The starting design was a nanobody (VHH) of 119 residues directed against YukD from Eubacteriales, or possibly one domain of that protein. All structures and binding effects described here were computed, and none was measured.

Target sequence: MEKILAEISVPAIGKSYDVFLPKSITVAQAIRMLNQVFEGLNTEYFKDASEMFLCDKDNGVIYNPEEQIWETRITNGSKLLLI

Starting nanobody: QVQLVESGGGLVQAGGSLRLSCAASGYTDGISFVGWYRQAPGKERELVAGIRVRSGSTYYADSVKGRFTISRDNAKNTVYLQMNSLKPEDTAVYYCAAHSTRPRPSEYWGQGTQVTVSS

Computed backbone of the complex, before any changes:
Amino acid sequence: MEKILAEISVPAIGKSYDVFLPKSITVAQAIRMLNQVFEGLNTEYFKDASEMFLCDKDNGVIYNPEEQIWETRITNGSKLLLI
Amino acid sequence: QVQLVESGGGLVQAGGSLRLSCAASGYTDGISFVGWYRQAPGKERELVAGIRVRSGSTYYADSVKGRFTISRDNAKNTVYLQMNSLKPEDTAVYYCAAHSTRPRPSEYWGQGTQVTVSS
């Protein structure tokens, strides 16, 4: 399974993480995976993954939750926001 | 299905303030996130501030944190961007965008409003 390495900034907790994302999962699945990691830090903010978005940190493009990672412009070295 | 209309842009001196409005009409029930974006000539568009509709949680780009405030009036389906302590580098066309995940992922954009900050 191919993966890409992205930097995920999480403004709600003020930190960034290097994360491997499988290319064959959807953006929605990636958000759920990330939410599970962060839910213990701020339950109210992360309680509903369907309200969260993954977007490009530089241009603010919000990725379509139904697309698989390989279908997006996300690639190795991408800088992303989880908001 | 959703129409967005921005207003409140204009010319202002550095240090001044403007309040932008984004009025939404149409089938707005599925909107989950509203963002203000800006684009200066020759630059990439950037997300400046955003608000999650149900929770009210906000996001701000580092370049505007402490100076800009996003808010929403649920009764009017209107999102505001209060811009204080404006700088010449804030000069851009400002767009609001509404994002929905239900019934399917959708994205709606306004036509934009010009903000010009003179020194």

Residues are numbered sequentially along each chain, without an antibody numbering scheme. The binder's CDR1 covered a hydrophobic patch, with S32 against target F53 and F33 against target F53, I62 and I83. In CDR2, R52 hydrogen-bonded to the backbone of target Y45 and E51, R54 formed a salt bridge with E51, S57 leaned on Y45, and Y59 lay across target P11, L81 and I83.

From CDR3, H99 touched target F53 and I62, T101 touched F53, and P105 met target P65 and E66. The framework added hydrogen bonds from Y37 to the backbone of target G60 and from E44 to target N59. Each round tested a swap on the incumbent, the best design up to that point.

## Round 1: S32T

The CDR1 swap S32T ranked worse than the starting design. Serine had rested against target F53, whereas threonine touched target E51 instead, and the binder's T101 also lost F53. The extra methyl group may have been awkward so close to that ring.

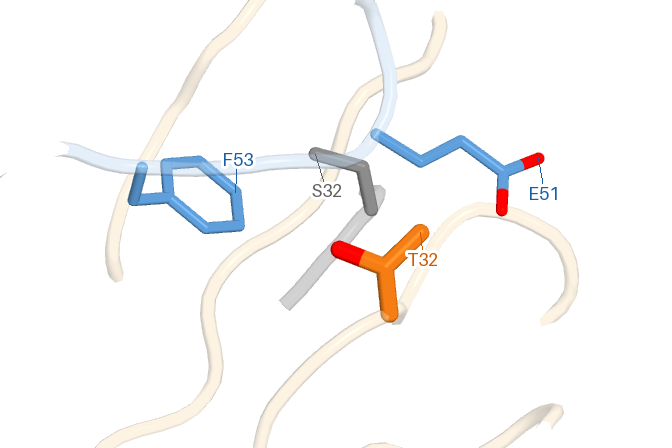
S32T near target E51 and F53, with the old side chain gray, the new one orange and target residues blue. Each close-up shows one of several predicted models, with close polar atoms joined by dashes; the discussion ignores those that don't recur across predictions.

## Round 2: Y59F

With Y59F in CDR2, computed binding went down. Tyrosine had spanned target P11, L81 and I83, but phenylalanine kept only P11. The two differ by just a hydroxyl, so that group seemed to matter even against a nonpolar surface.

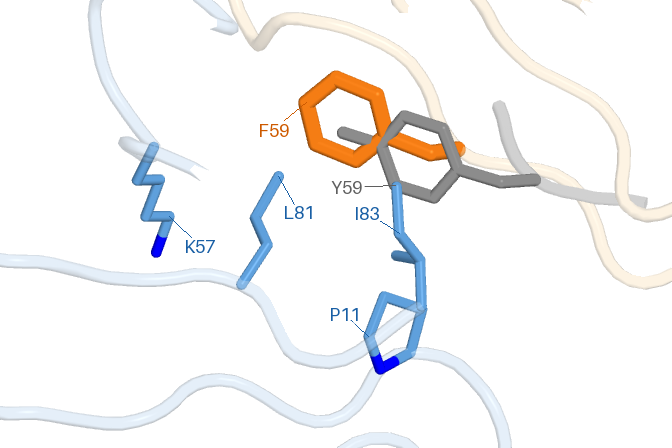
Y59F with target P11, K57, L81 and I83.

## Round 3: S55D

S55D, also in CDR2, made the modelled interaction weaker. Neither side chain touched the target consistently, yet the binder settled differently, losing R52's hydrogen bond to the backbone of target E51 and S57's contact with target Y45. A negative charge may have been unwelcome in a loop facing E51.

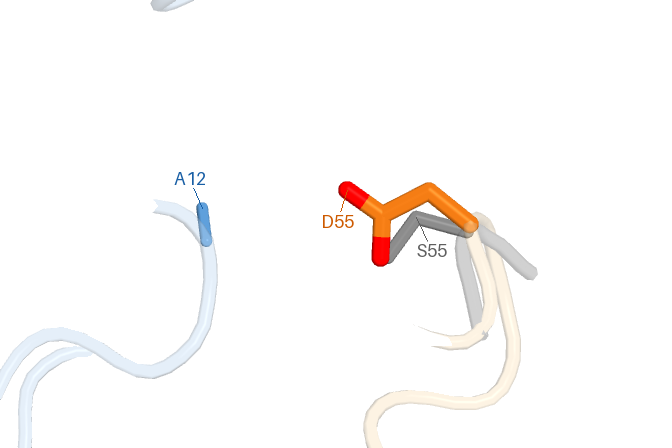
S55D near target A12, with the old binder laid onto the new pose.

## Round 4: T101H

The CDR3 swap T101H left the ranking about where it was. Threonine had touched only target F53. Histidine also reached S50, M52 and P65 and hydrogen-bonded to the M52 backbone, while the binder's S32 gained a bond to target E51. The added contacts brought no clear benefit, and the starting design remained the incumbent.

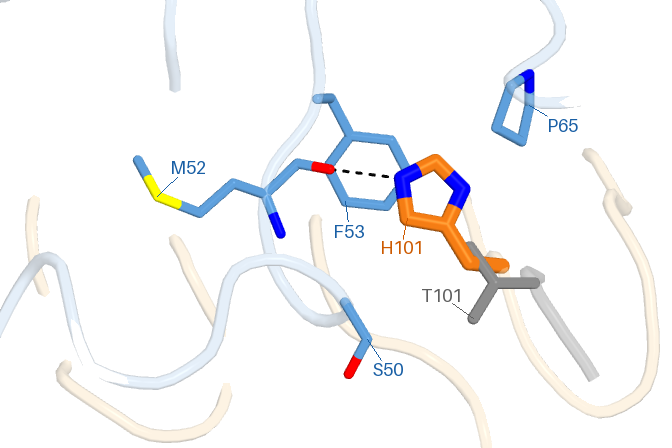
T101H among target S50, M52, F53 and P65.

## Round 5: P105W

P105W in CDR3 made the design more likely to bind, by the model, and it became the incumbent. Proline had met target P65 and E66, whereas tryptophan covered F53, I62, N64 and P65. Its broad indole ring plausibly buried more of the hydrophobic patch.

The binder's H99 and T101 gave up target F53. Over in CDR2, R52 gained contact with target M52, and S55 formed a hydrogen bond to target E51.

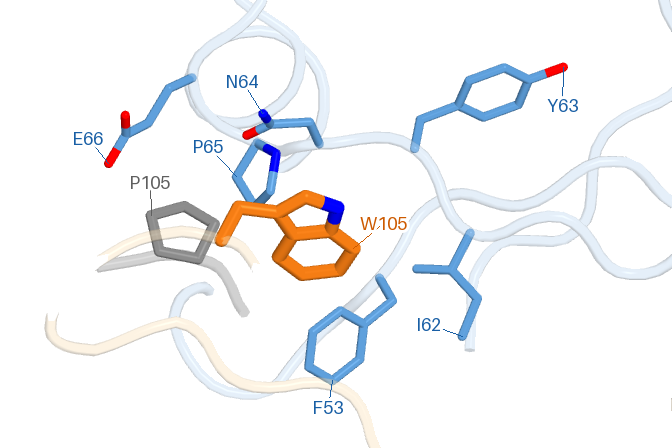
P105W with target F53, I62, Y63, N64, P65 and E66.

## Round 6: T101Y

On the new incumbent, T101Y made little difference to computed binding and was not kept. This CDR3 threonine no longer had a consistent partner. Tyrosine reached target F53 and P65 and hydrogen-bonded to the backbone of target S50, but as with histidine, touching more did not improve the ranking.

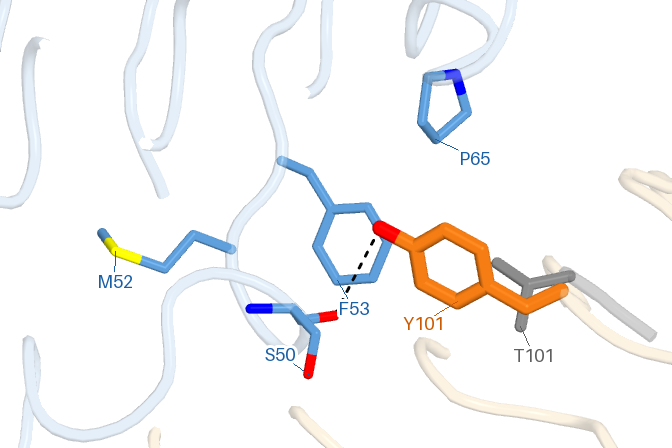
T101Y beside target S50, M52, F53 and P65.

## Round 7: F33Y

The modelled interaction got weaker with F33Y in CDR1. Both rings contacted target F53, I62 and I83, but tyrosine brought a hydroxyl to this greasy spot, where shedding its water may have been costly. The binder's R52 also traded its side-on contacts with target Y45 and M52 for a hydrogen bond to the I83 backbone.

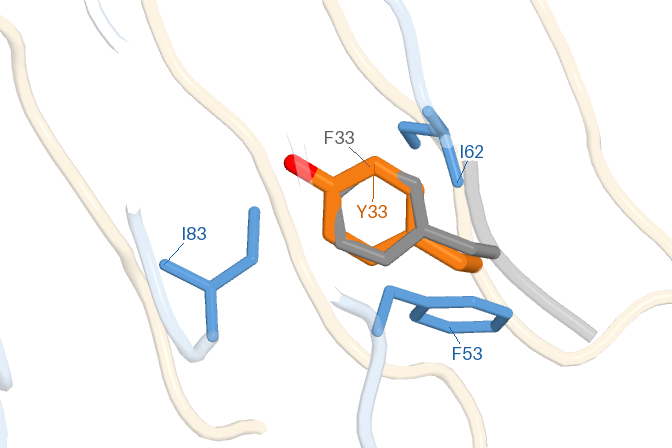
F33Y against target F53, I62 and I83.

## Round 8: F33W

F33W ranked about level with the incumbent, so phenylalanine stayed. Tryptophan held the same target residues, F53, I62 and I83. The site evidently had room for a larger ring, which suggested that tyrosine's difficulty lay in its hydroxyl more than its size.

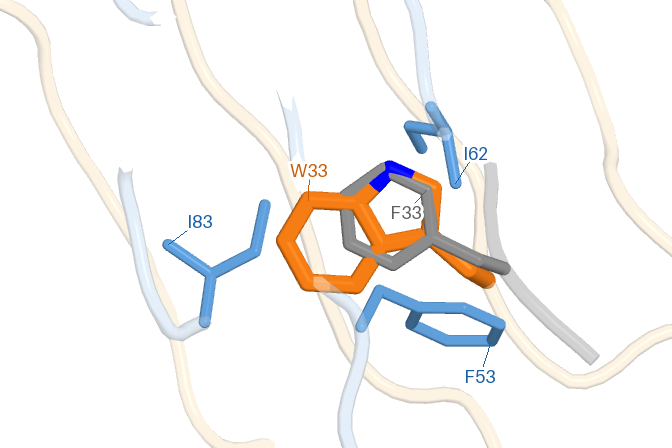
F33W against target F53, I62 and I83.

## Round 9: R54H

Computed binding was about unchanged by R54H in CDR2, and the swap was set aside. In the incumbent, arginine formed salt bridges with target D48 and E51. Histidine lay against E51 without either bridge, and the binder's S55 lost its bond to E51. These charge pairs apparently counted for little, as often happens where water can compete for them.

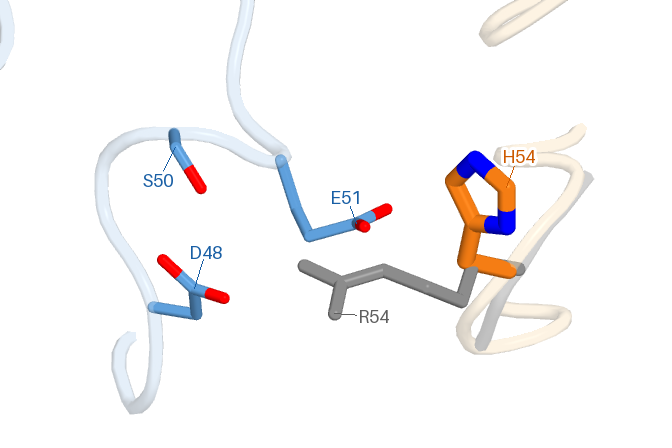
R54H near target D48, S50 and E51.

## Round 10: W105L

W105L in CDR3 ranked worse. Leucine kept target F53, I62 and P65 but lost N64, and the binder's T101 returned to F53. In CDR2, R52 and S55 lost hydrogen bonds to target E51, and R54 lost its bridge to target D48. A smaller hydrophobic side chain seemed unable to seat the binder as the indole had.

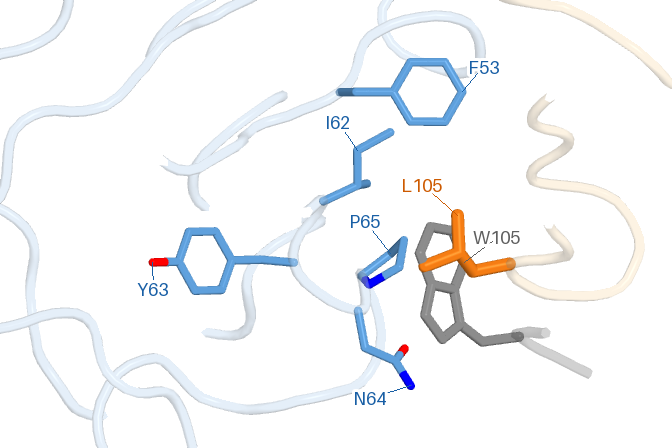
W105L with target F53, I62, Y63, N64 and P65.

## Round 11: Y59D

With Y59D in CDR2, the design was far less likely to bind, by the model. Of tyrosine's target partners P11, L81 and I83, aspartate retained only I83, offering a short, charged group to a nonpolar surface.

The binder's R52 slipped off target Y45 and M52, and R54 lost target D48. Hydrogen bonds gained from binder E44 to target N59 and from R52 to the target's I83 backbone did not compensate.

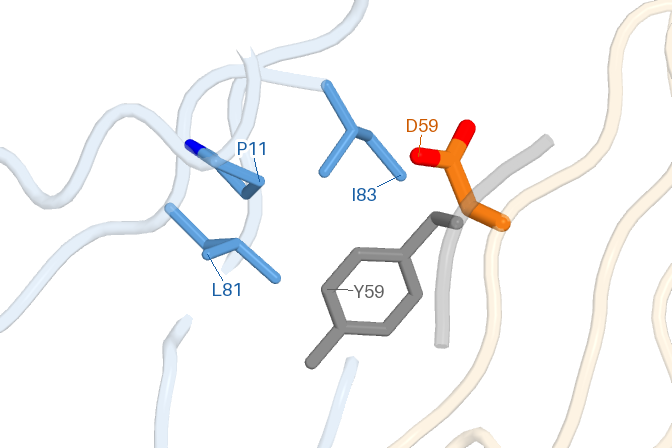
Y59D with target P11, L81 and I83.

## Round 12: R54Y

R54Y left the modelled interaction about as strong as before, and the incumbent stood. Tyrosine only grazed target E51, and the salt bridges to target D48 and E51 were gone. For a second time, this CDR2 position did without its positive charge.

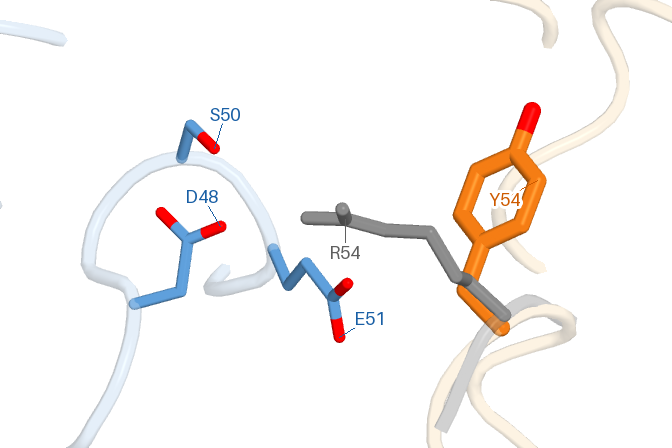
R54Y near target D48, S50 and E51.

## Round 13: Y59L

Y59L sent computed binding sharply down. Leucine reached target I83 but not P11 or L81, and the binder's S55 lost its hydrogen bond to target E51. Like aspartate, it lacked tyrosine's length and flat ring, so hydrophobicity alone appeared insufficient at this CDR2 position.

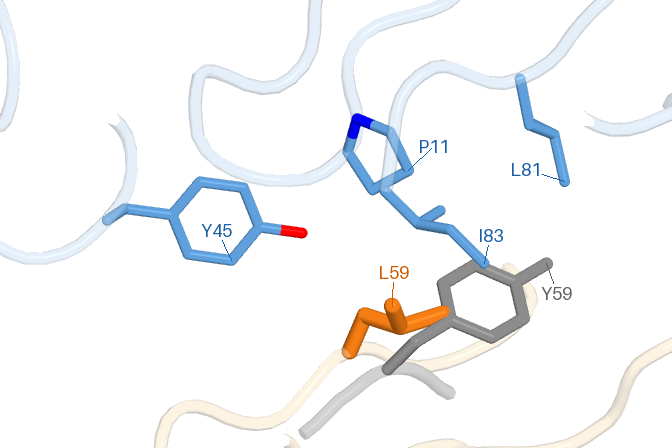
Y59L with target P11, Y45, L81 and I83.

## Round 14: S55E

The CDR2 swap S55E ranked below the incumbent. Glutamate replaced serine's hydrogen bond to target E51 with a salt bridge to target K47, but the binder's R52 ended up near that same positive lysine and lost contact with target Y45. Binder R54 lost its bridge to target D48 and its close fit against E51. Both acids tried here seemed to unsettle the surrounding loop.

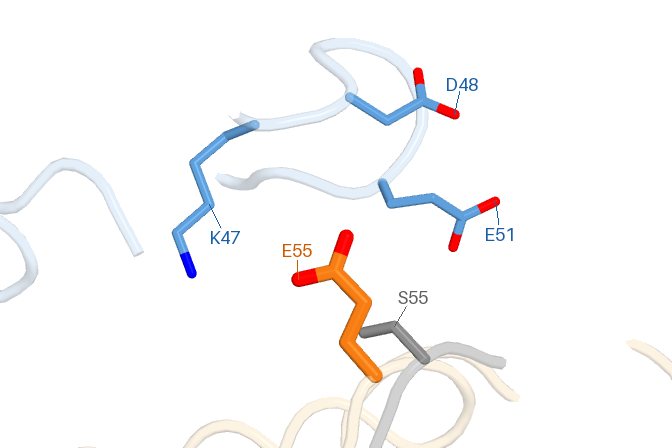
S55E near target K47, D48 and E51.

## Round 15: Y59F

Y59F, now tested alongside W105, again weakened the modelled interaction. This time phenylalanine kept all of tyrosine's target partners, P11, L81 and I83, so the contacts did not explain the result. The repeat pointed to a role for the hydroxyl, although no hydrogen bond from it to the target was seen.

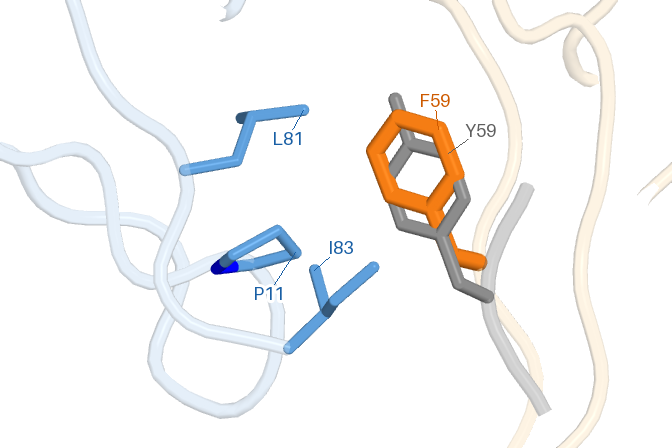
Y59F against target P11, L81 and I83.

## Round 16: W105A

W105A in CDR3 ranked far worse. Alanine touched only target P65, giving up F53, I62 and N64, and the return of binder H99 and T101 to F53 did not make up for it. In CDR2, R52, S55 and Y59 lost target M52, E51 and I83, respectively. The decline from tryptophan through leucine to alanine suggested that this position needed broad coverage.

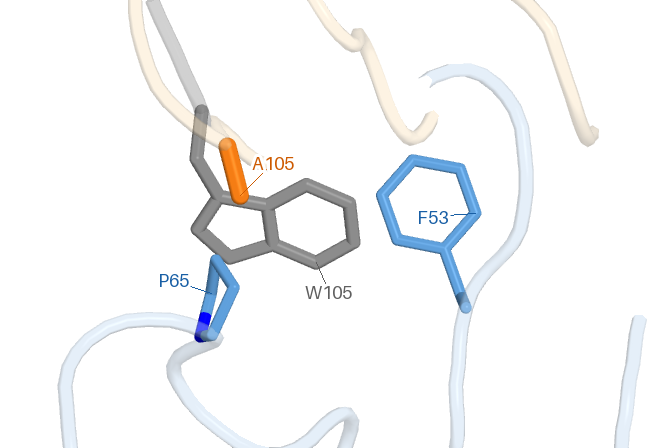
W105A near target F53 and P65, with the old binder laid onto the new pose.

## Round 17: R54S

R54S in CDR2 made binding less likely, by the model. Serine merely brushed target E51 and formed neither salt bridge. The binder's S55 lost its bond to E51, and R52 lost contact with target Y45 while gaining a bond to the I83 backbone. Since histidine and tyrosine had been tolerated, the likelier problem was lost bulk, which may have helped support the loop.

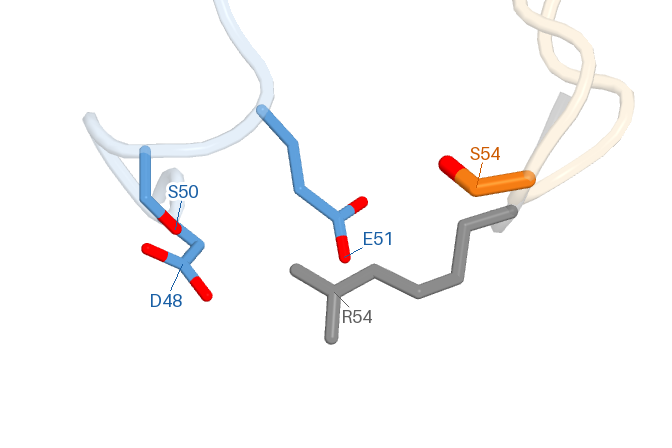
R54S near target D48, S50 and E51.

## Round 18: S57A

Computed binding went up with S57A in CDR2, and this design took over as the incumbent. Serine and alanine both rested against target Y45, so the contacts alone did not account for the gain. A plain methyl group may have suited the aromatic neighbour better than a hydroxyl did.

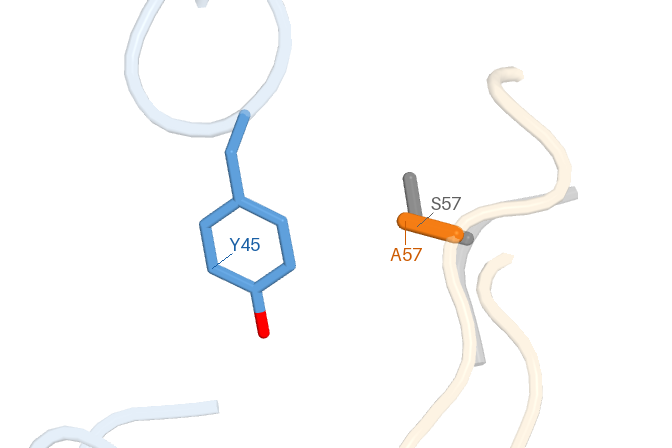
S57A beside target Y45.

## Round 19: H99I

H99I in CDR3 ranked about the same as the incumbent and was not adopted. Isoleucine touched target I62 just as histidine had, while the binder's R54 fitted less closely against target E51. Making this contact more hydrophobic offered no evident advantage.

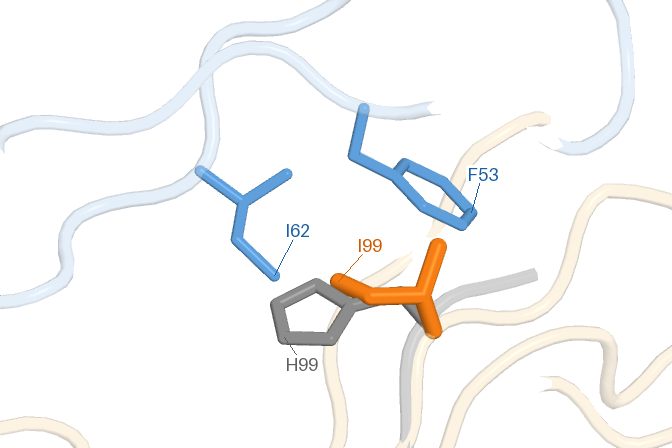
H99I near target F53 and I62.

## The final design and what the target wants

The best design carried P105W and S57A. It ranked far better than the start, and its interface was predicted with confidence.

Final nanobody: QVQLVESGGGLVQAGGSLRLSCAASGYTDGISFVGWYRQAPGKERELVAGIRVRSGATYYADSVKGRFTISRDNAKNTVYLQMNSLKPEDTAVYYCAAHSTRPRWSEYWGQGTQVTVSS

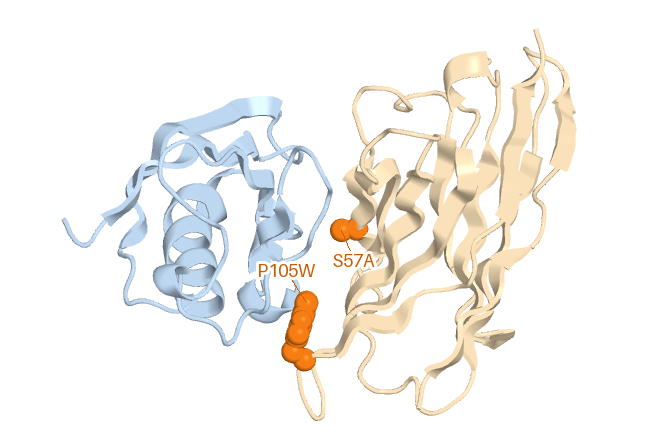
The whole final complex, with the target pale blue, the binder pale orange and the side chains that differ from the start as orange spheres.

The predictions favored aromatic side chains over the target's nonpolar surfaces. These were tryptophan at binder position 105 across target F53, I62, N64 and P65, phenylalanine or tryptophan at 33 against target F53, I62 and I83, and tyrosine specifically at 59 over target P11, L81 and I83.

Around target Y45 and E51, they favored alanine at binder position 57, serine over either acid at 55, and a bulky residue at 54 that did not have to be charged. The binder's R52 and Y37 held the target backbone through hydrogen bonds, but neither was varied, so their worth was untested. The alternatives tried at binder positions 99 and 101 made little difference.

By the model, the changes to avoid in the binder were shrinking 105, putting serine at 54, placing an acid at 55, using tyrosine at 33 or, in the starting design, threonine at 32, and replacing Y59, above all with a non-aromatic residue.